The surface that this binder covered on the ChrR cupin-like domain-containing protein from Pseudomonadota was a largely hydrophobic patch of β-strands, flanked by the N-terminal segment and an acidic loop. The binder was a two-helix miniprotein of 79 residues. All structures and changes in binding described here were predicted, not measured.

Target sequence: MSVSTQLSLPDGLQGPPADIEWTPLREGVVAAWLYRDPDGGPAAAYLRYEPGARVPAHRHPGAEHIIVLAGEQEDEYGRYPSGSVIVNPPGSCHSVLSRTGCLVLIIWAQQVEFLESD

Starting binder: NEEAERKIESLIQILLIIILIINAFFMQIIEEAKESGKFSPEEIKEIRREIYRDHNEIDEEIDRIIIRLMRMLRKLRNQ

Backbone model:
Amino acid sequence: MSVSTQLSLPDGLQGPPADIEWTPLREGVVAAWLYRDPDGGPAAAYLRYEPGARVPAHRHPGAEHIIVLAGEQEDEYGRYPSGSVIVNPPGSCHSVLSRTGCLVLIIWAQQVEFLESD
Amino acid sequence: NEEAERKIESLIQILLIIILIINAFFMQIIEEAKESGKFSPEEIKEIRREIYRDHNEIDEEIDRIIIRLMRMLRKLRNQ
């Protein structure tokens, strides 16, 4: 079950620098990786969703922290405006939609595995 | 109390930054070990396994603290 709270936008958790490299993650979603274990362990990235973009159902093998820096995203458990911090515990599943588009920072203890090919 | 809320919000942010730094640092240690050429692939696998064990224990402790702080913040706001 996701646990969340909304913070004031912090000085220490800034958005990505303007020159950061973005790579496609899936339709409507790009990622800018801060670090990424090639063997599926820890990773962190900024993700940018276009308005209406979705991430299909996936399971979190480790903890996932999501910080909503701008815009809004939602899952089956709630809606998360800018300033939200979401903790998705190991074993949790959800799908994500961003109606407005959003910019998030995500920290993974272990990288997710999608339940279906896309 | 707004000052208490702001301090708790700052601590949550600091802890998230600490998680980022620790994760990046552990991964960098593994990469430096690989680049040294002094460890076999099997030794690298064992080093990764040990480091991930320690890393997961640290992350779990920090997660518990963050969740507790989130709960405190909700109480302060919903009084």
């Amino acid at each position: 079950m996701s646990v969340s709270t909304q913070l004031s936008l912090p000085d220490g958790l800034q958005g990505p620098p303007a020159d950061i490299e973005w790579t496609p993650l899936r339709e409507g979603v790009v990622a800018a990786w801060l670090y990424r274990d090639p063997d599926g362990g820890p990773a962190a990235a900024y993700l940018r969703y276009e308005p209406g973009a979705r991430v299909p159902a996936h399971r979190h093998p480790g903890a996932e922290h999501i910080i909503v820096l701008a815009g809004e995203q939602e899952d089956e458990y709630g809606r998360y405006p800018s300033g939200s911090v979401i903790v998705n515990p190991p074993g949790s599943c959800h799908s994500v939609l961003s109606r407005t588009g959003c910019l998030v920072l995500i920290i993974w203890a272990q990288q997710v595995e999608f339940l279906e090919s896309d | 109390n707004e000052e208490a809320e702001r301090k708790i919000e700052s601590l949550i942010q600091i802890l998230l930054i600490i998680i980022l730094i620790i994760n990046a640092f552990f991964m960098q240690i593994i990469e430096e070990a690989k680049e040294s050429g002094k460890f076999s692939p099997e030794e690298i696998k064992e080093i990764r396994r040990e480091i991930y064990r320690d890393h997961n224990e640290i992350d779990e402790e920090i997660d518990r603290i963050i969740i507790r702080l989130m709960r405190m913040l909700r109480k302060l706001r919903n009084q």

Initially, binder L16 and L20 rested on the strands, E9 and R77 hydrogen-bonded to the N-terminal segment, and R48 paired with target D37 and D39 in the loop. Each design added mutations to the incumbent, the best binder so far.

M27V, I67L and R74N gave a far better predicted binder than the start. The smaller V27 kept only target D37 as a partner, L67 settled against target V3 and V87, and N74 hydrogen-bonded to target S4 and T5. Binder K34 also gained a salt bridge to target D39. Better anchoring at both flanks may explain the gain, and this design became the incumbent.

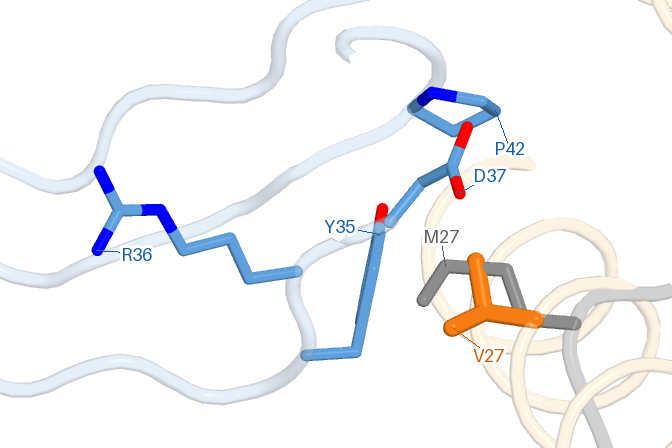
M27V beside target Y35, R36, D37 and P42, with the old side chain gray, the new one orange and target residues blue. Each close-up shows one of several predicted models, with close polar atoms joined by dashes; some don't hold up in repeat predictions, and the text doesn't count them.

Owing to L20I, N23H and M70R, the modelled complex weakened greatly. Binder positions 20 and 23 kept their partners, but R70 traded methionine's packing against target V3, S4, T5 and V87 for a hydrogen bond to the V85 backbone, and the binder shifted. A charge probably suited that valine-rich patch poorly.

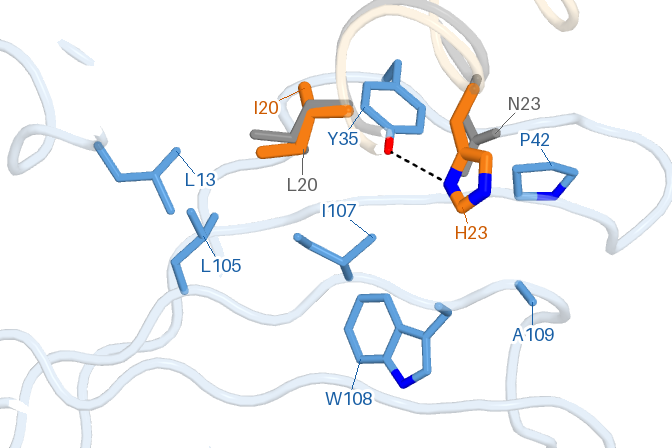
N23H and L20I near target Y35, P42 and I107.

After E9T, Q13S and N23W, the binder was predicted to bind much more loosely. The shorter T9 lost a hydrogen bond to target S8, and S13 scarcely reached target L7. W23 added contact with target A109 but gave up a hydrogen bond to Y35.

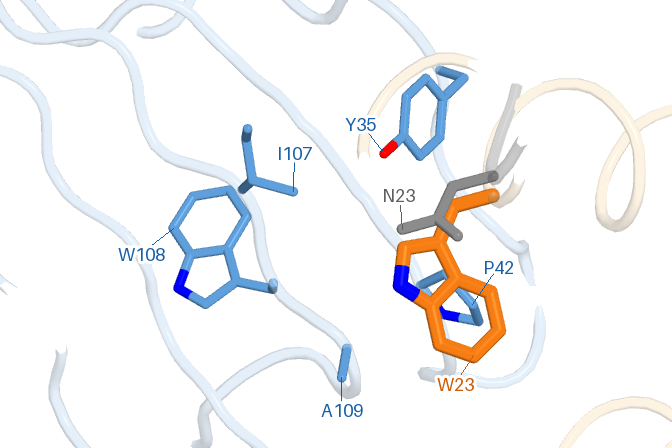
N23W near target Y35, P42 and A109.

The I18K, N23L and N56D variant was expected to bind far less tightly than the incumbent. It could not be placed reliably on the target, leaving no contacts to explain why.

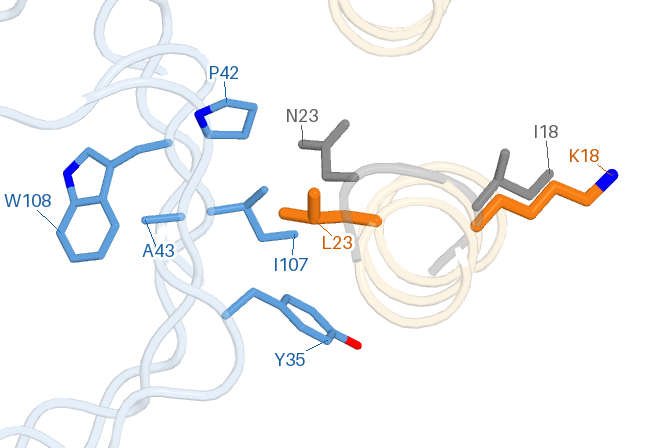
N23L and I18K, with target Y35, P42 and W108.

L20W, V27H and H55Y made a poorer predicted binder. W20 reached further, to target L34 and L105, H27 added target Y35, and Y55 exchanged target P42 for A109. However, binder L16 and I17 both lost target L13, so the added bulk may have disturbed neighbouring packing.

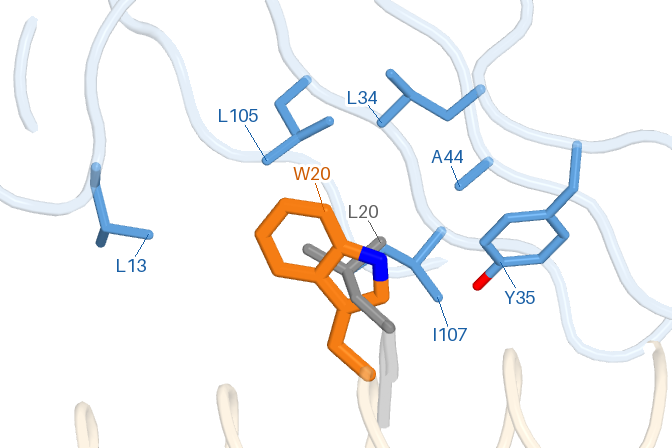
L20W among target L34, Y35, L105 and I107.

With L20F, A24G and D63Q, the modelled complex strengthened. F20 added target L34 and A44 to leucine's partners, Y35 and I107, while G24 withdrew from Y35, perhaps making room for the ring. Q63 lost aspartate's hydrogen bond to target H65 but spread onto target A63 and V87. All three mutations passed into the new incumbent.

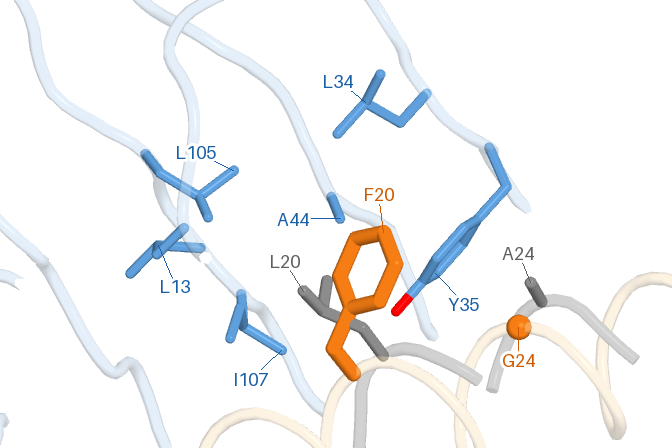
L20F and A24G near target L34, Y35, A44 and I107.

After Q13L, I14G and I66L, predicted binding was about as before, and the incumbent stayed. Leucine at binder position 13 covered target L7 and P10 as glutamine had, and position 14 remained out of contact. L66 leaned on target V87 without evident net benefit.

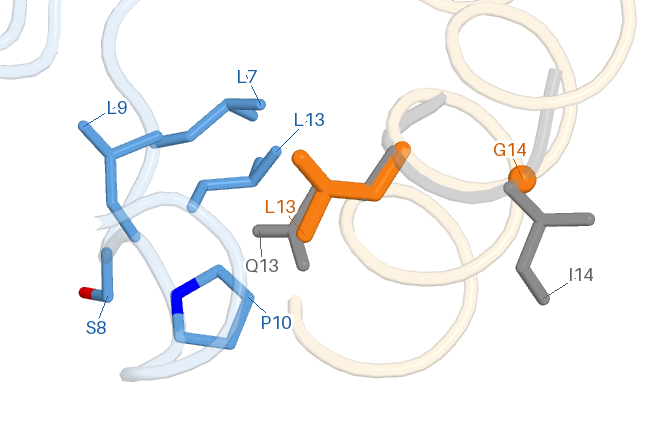
Q13L and I14G, with target L7 and P10.

The variant carrying E9K, L16V and L67A was expected to hold the target much less tightly. K9 let go of target L7 and S8, V16 fell short of target V85, and A67 lost target V3 and V87. Shortening both leucines plausibly left hydrophobic surface uncovered.

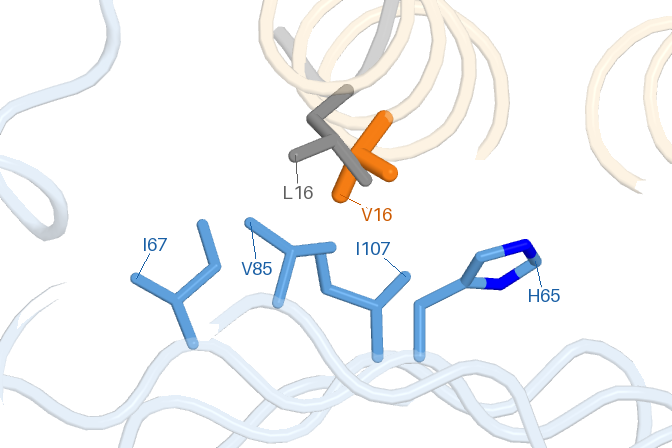
L16V near target H65, I67 and V85.

Q13R, F20V and Q63Y produced a far poorer binder in the prediction. R13 left target L7 and P10 for L13, V20 missed target L34 and A44, and Y63 retained only target H65. The binder also shifted, suggesting that its helices no longer fitted as before.

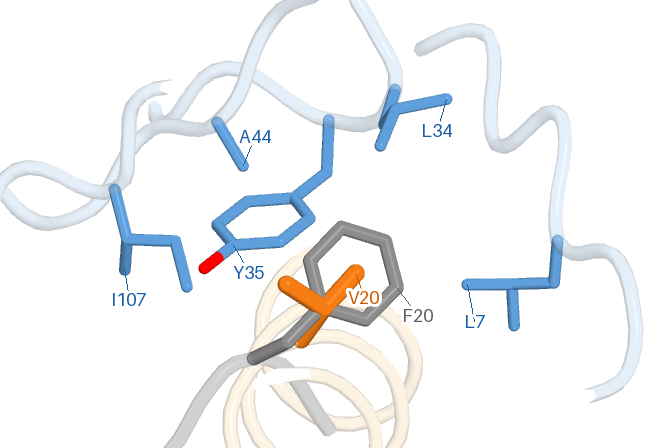
F20V near target L34, Y35, A44 and I107.

With F20L, E31Q and N56R, the modelled complex stayed about as strong, and the incumbent was kept. L20 lost target L34 and A44, Q31 made no lasting contact, and R56 hydrogen-bonded to target Q110 and the P61 backbone. Either those bonds offset the lost packing, or the phenyl ring mattered little.

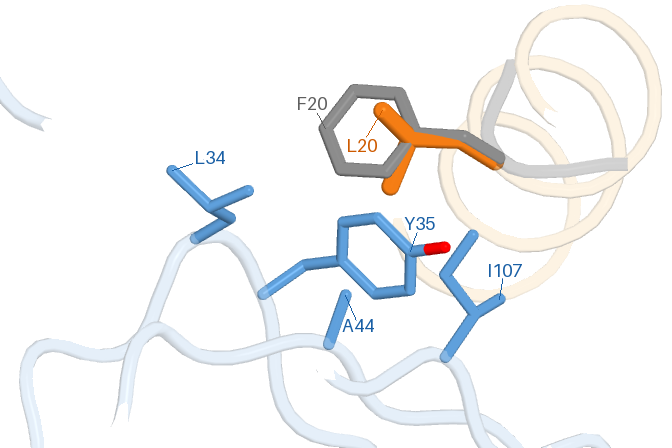
F20L beside target L34, Y35, A44 and I107.

After L16Y, R48K and M70Y, the binder was predicted to bind far more loosely. The contacts explained little: Y16 kept leucine's partners, K48 paired with target D37 and D39, and Y70 added target V85 and I86. Binder K34 did lose its salt bridge, and the tyrosines may have been too bulky.

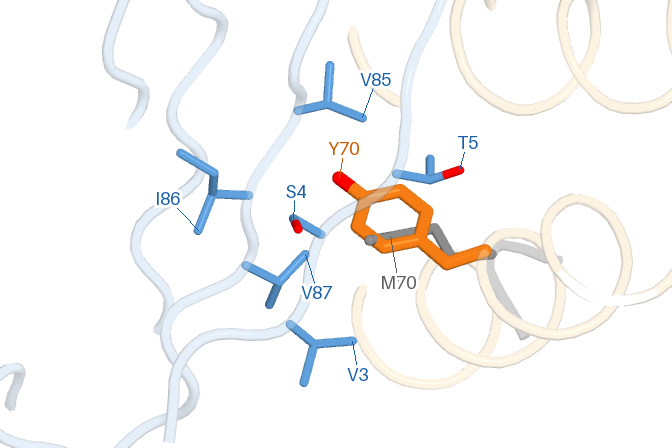
M70Y near target V3, T5, V85 and V87.

The N23I, Y52R and Q63D variant had a much lower expected affinity. I23 could not make asparagine's hydrogen bond to the target W108 backbone, and D63 exchanged its packing for a hydrogen bond to target H65. R52 left target G41 and P42 for D37 and D39, possibly competing with binder V27 and K34, which lost their loop contacts.

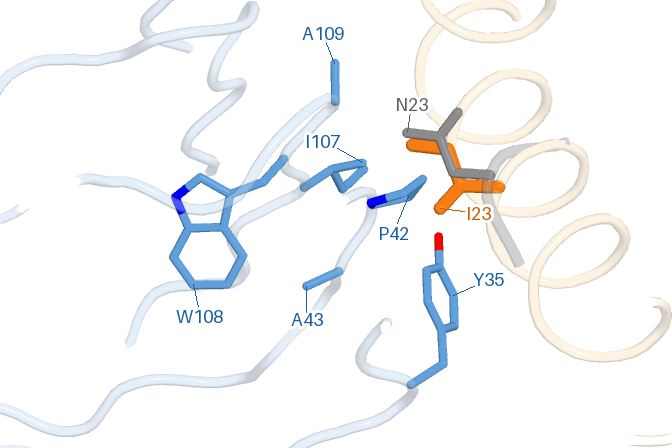
N23I near target Y35, P42 and W108.

F20V, Q63P and R77Y gave a far poorer predicted binder, with no dependable placement on the target. Proline tends to break helices and may have distorted the second one, but there were no contacts to support an explanation.

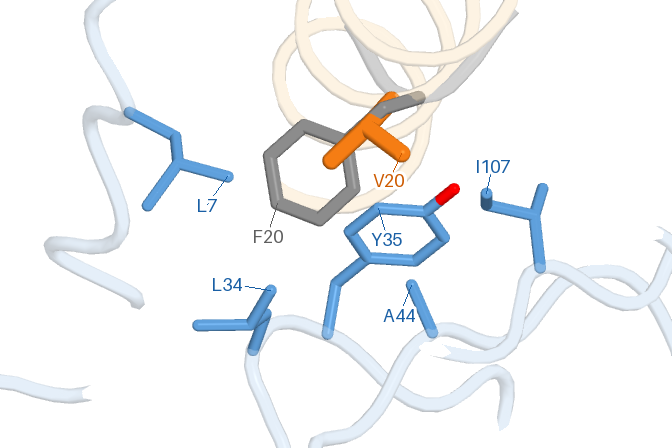
F20V with target L34, Y35, A44 and I107.

Owing to E9I, F20M and L67Y, the modelled complex weakened sharply. M20 still lay against target Y35, A44 and I107, but I9 lost target L7 and S8, and Y67 lost target V3 and V87. A looser hold on the N-terminal segment was a plausible cause.

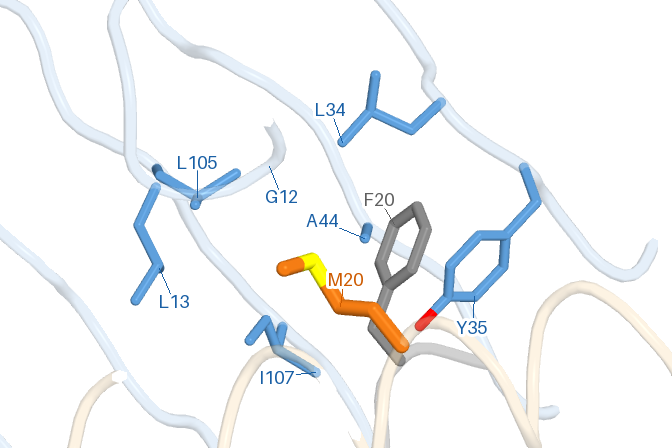
F20M among target Y35, A44, L105 and I107.

After K34E, M70E and L73V, predicted binding was much looser. Reversing the charge at binder position 34 removed the salt bridge to target D39. E70 only grazed target V85 and V87, hydrophobic partners ill suited to a carboxylate, and V73 no longer reached target T5.

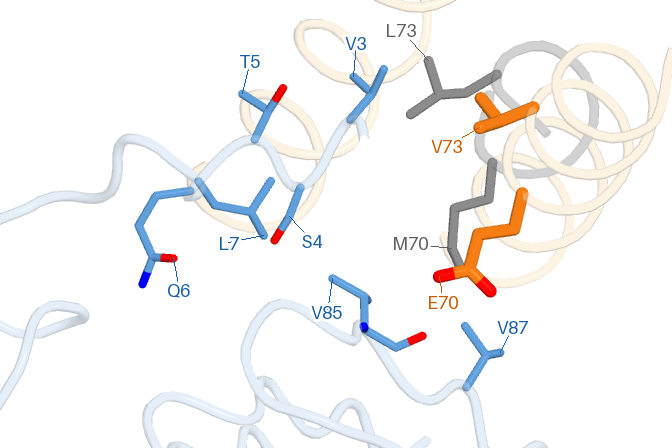
M70E and L73V near target V3, T5, V85 and V87.

The I12L, V27P and R48K variant was expected to bind far less tightly. L12 and P27 kept the old partners, and K48 paired with target D37 and D39, but binder K34 again lost its salt bridge and E9 its hydrogen bond. Proline may also have strained the first helix.

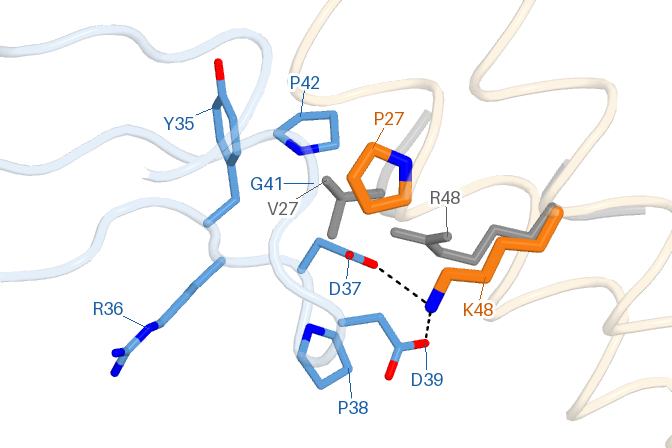
R48K and V27P beside target D37, D39 and P42.

Q13L, N23L and Y52R left the binder on par with the incumbent in predicted affinity, and were not retained. Binder position 13 kept its partners, L23 swapped the hydrogen bond to target W108 for packing on A109, and R52 left target G41 and P42, merely brushing Q110. Neither N23 nor Y52 therefore seemed indispensable to the binder.

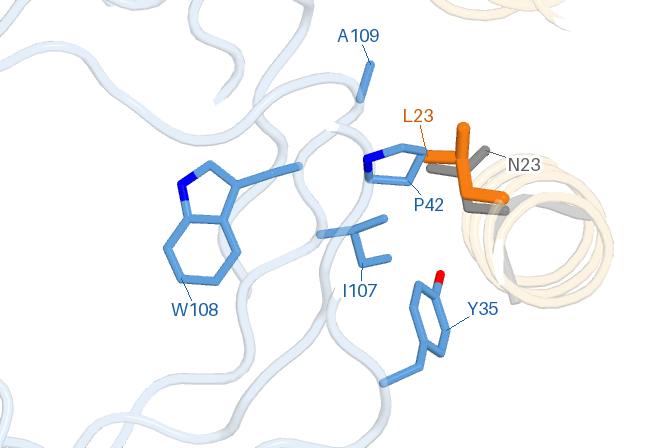
N23L near target Y35, P42, W108 and A109.

Owing to L16P, E31L and Y52R, the modelled complex weakened. P16 kept target H65 but lost I67 and V85, while L31 and R52 only skimmed the target's loops. Since Y52R had been tolerated in the previous design, proline within the first helix was the likelier cause.

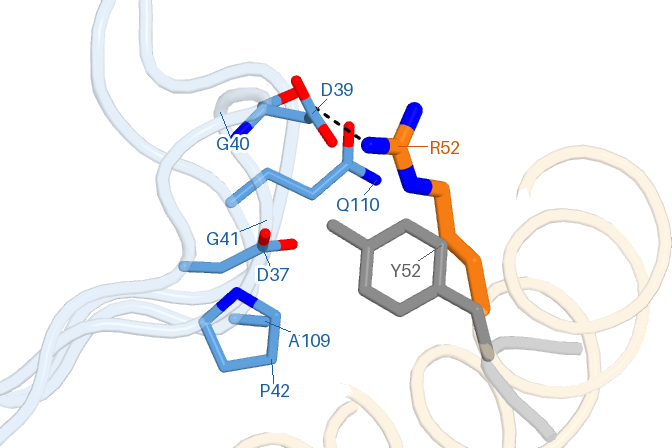
Y52R near target D37, D39, G41 and Q110.

The best design overall carried M27V, I67L and R74N together with L20F, A24G and D63Q. It was predicted to bind far better than the start, through a confidently modelled interface.

Final binder: NEEAERKIESLIQILLIIIFIINGFFVQIIEEAKESGKFSPEEIKEIRREIYRDHNEIDEEIQRIILRLMRMLNKLRNQ

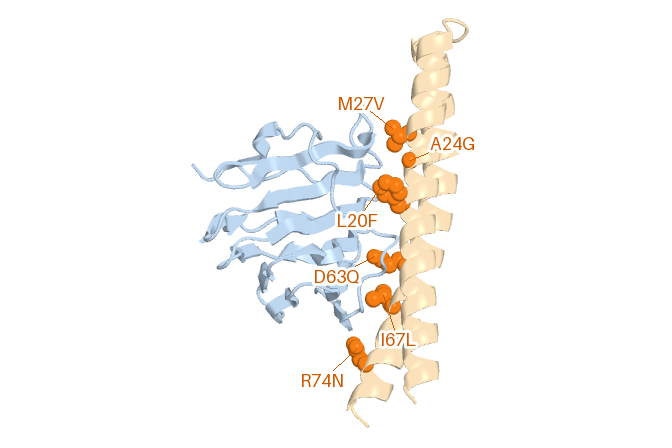
The final complex, with the target pale blue, the binder pale orange and side chains that differ from the start as orange spheres.

Against this target, the predictions favored a hydrophobic centre of well-sized side chains: binder L16 on target H65, I67 and V85, phenylalanine or perhaps leucine at binder position 20 on target Y35 and I107, and binder L67 and M70 on target V3 and V87. Beside these, binder Q63 lay across target H65, and the small G24 and V27 were retained near target Y35 and the acidic loop. At the flanks, the predictions favored hydrogen bonds from binder E9, N74 and R77 to the N-terminal segment, and positive charges at binder K34 and R48 facing target D39 and D37. Binder positions 13, 23 and 52 allowed some change, though only in certain combinations.

Because mutations always came in groups, the lessons for single positions remain inferences. With that caution, the predictions argued against proline in the helices, charge at binder position 70, much smaller or bulkier residues at 16 and 67, replacing E9, and changes that broke the salt bridge from binder K34 to target D39.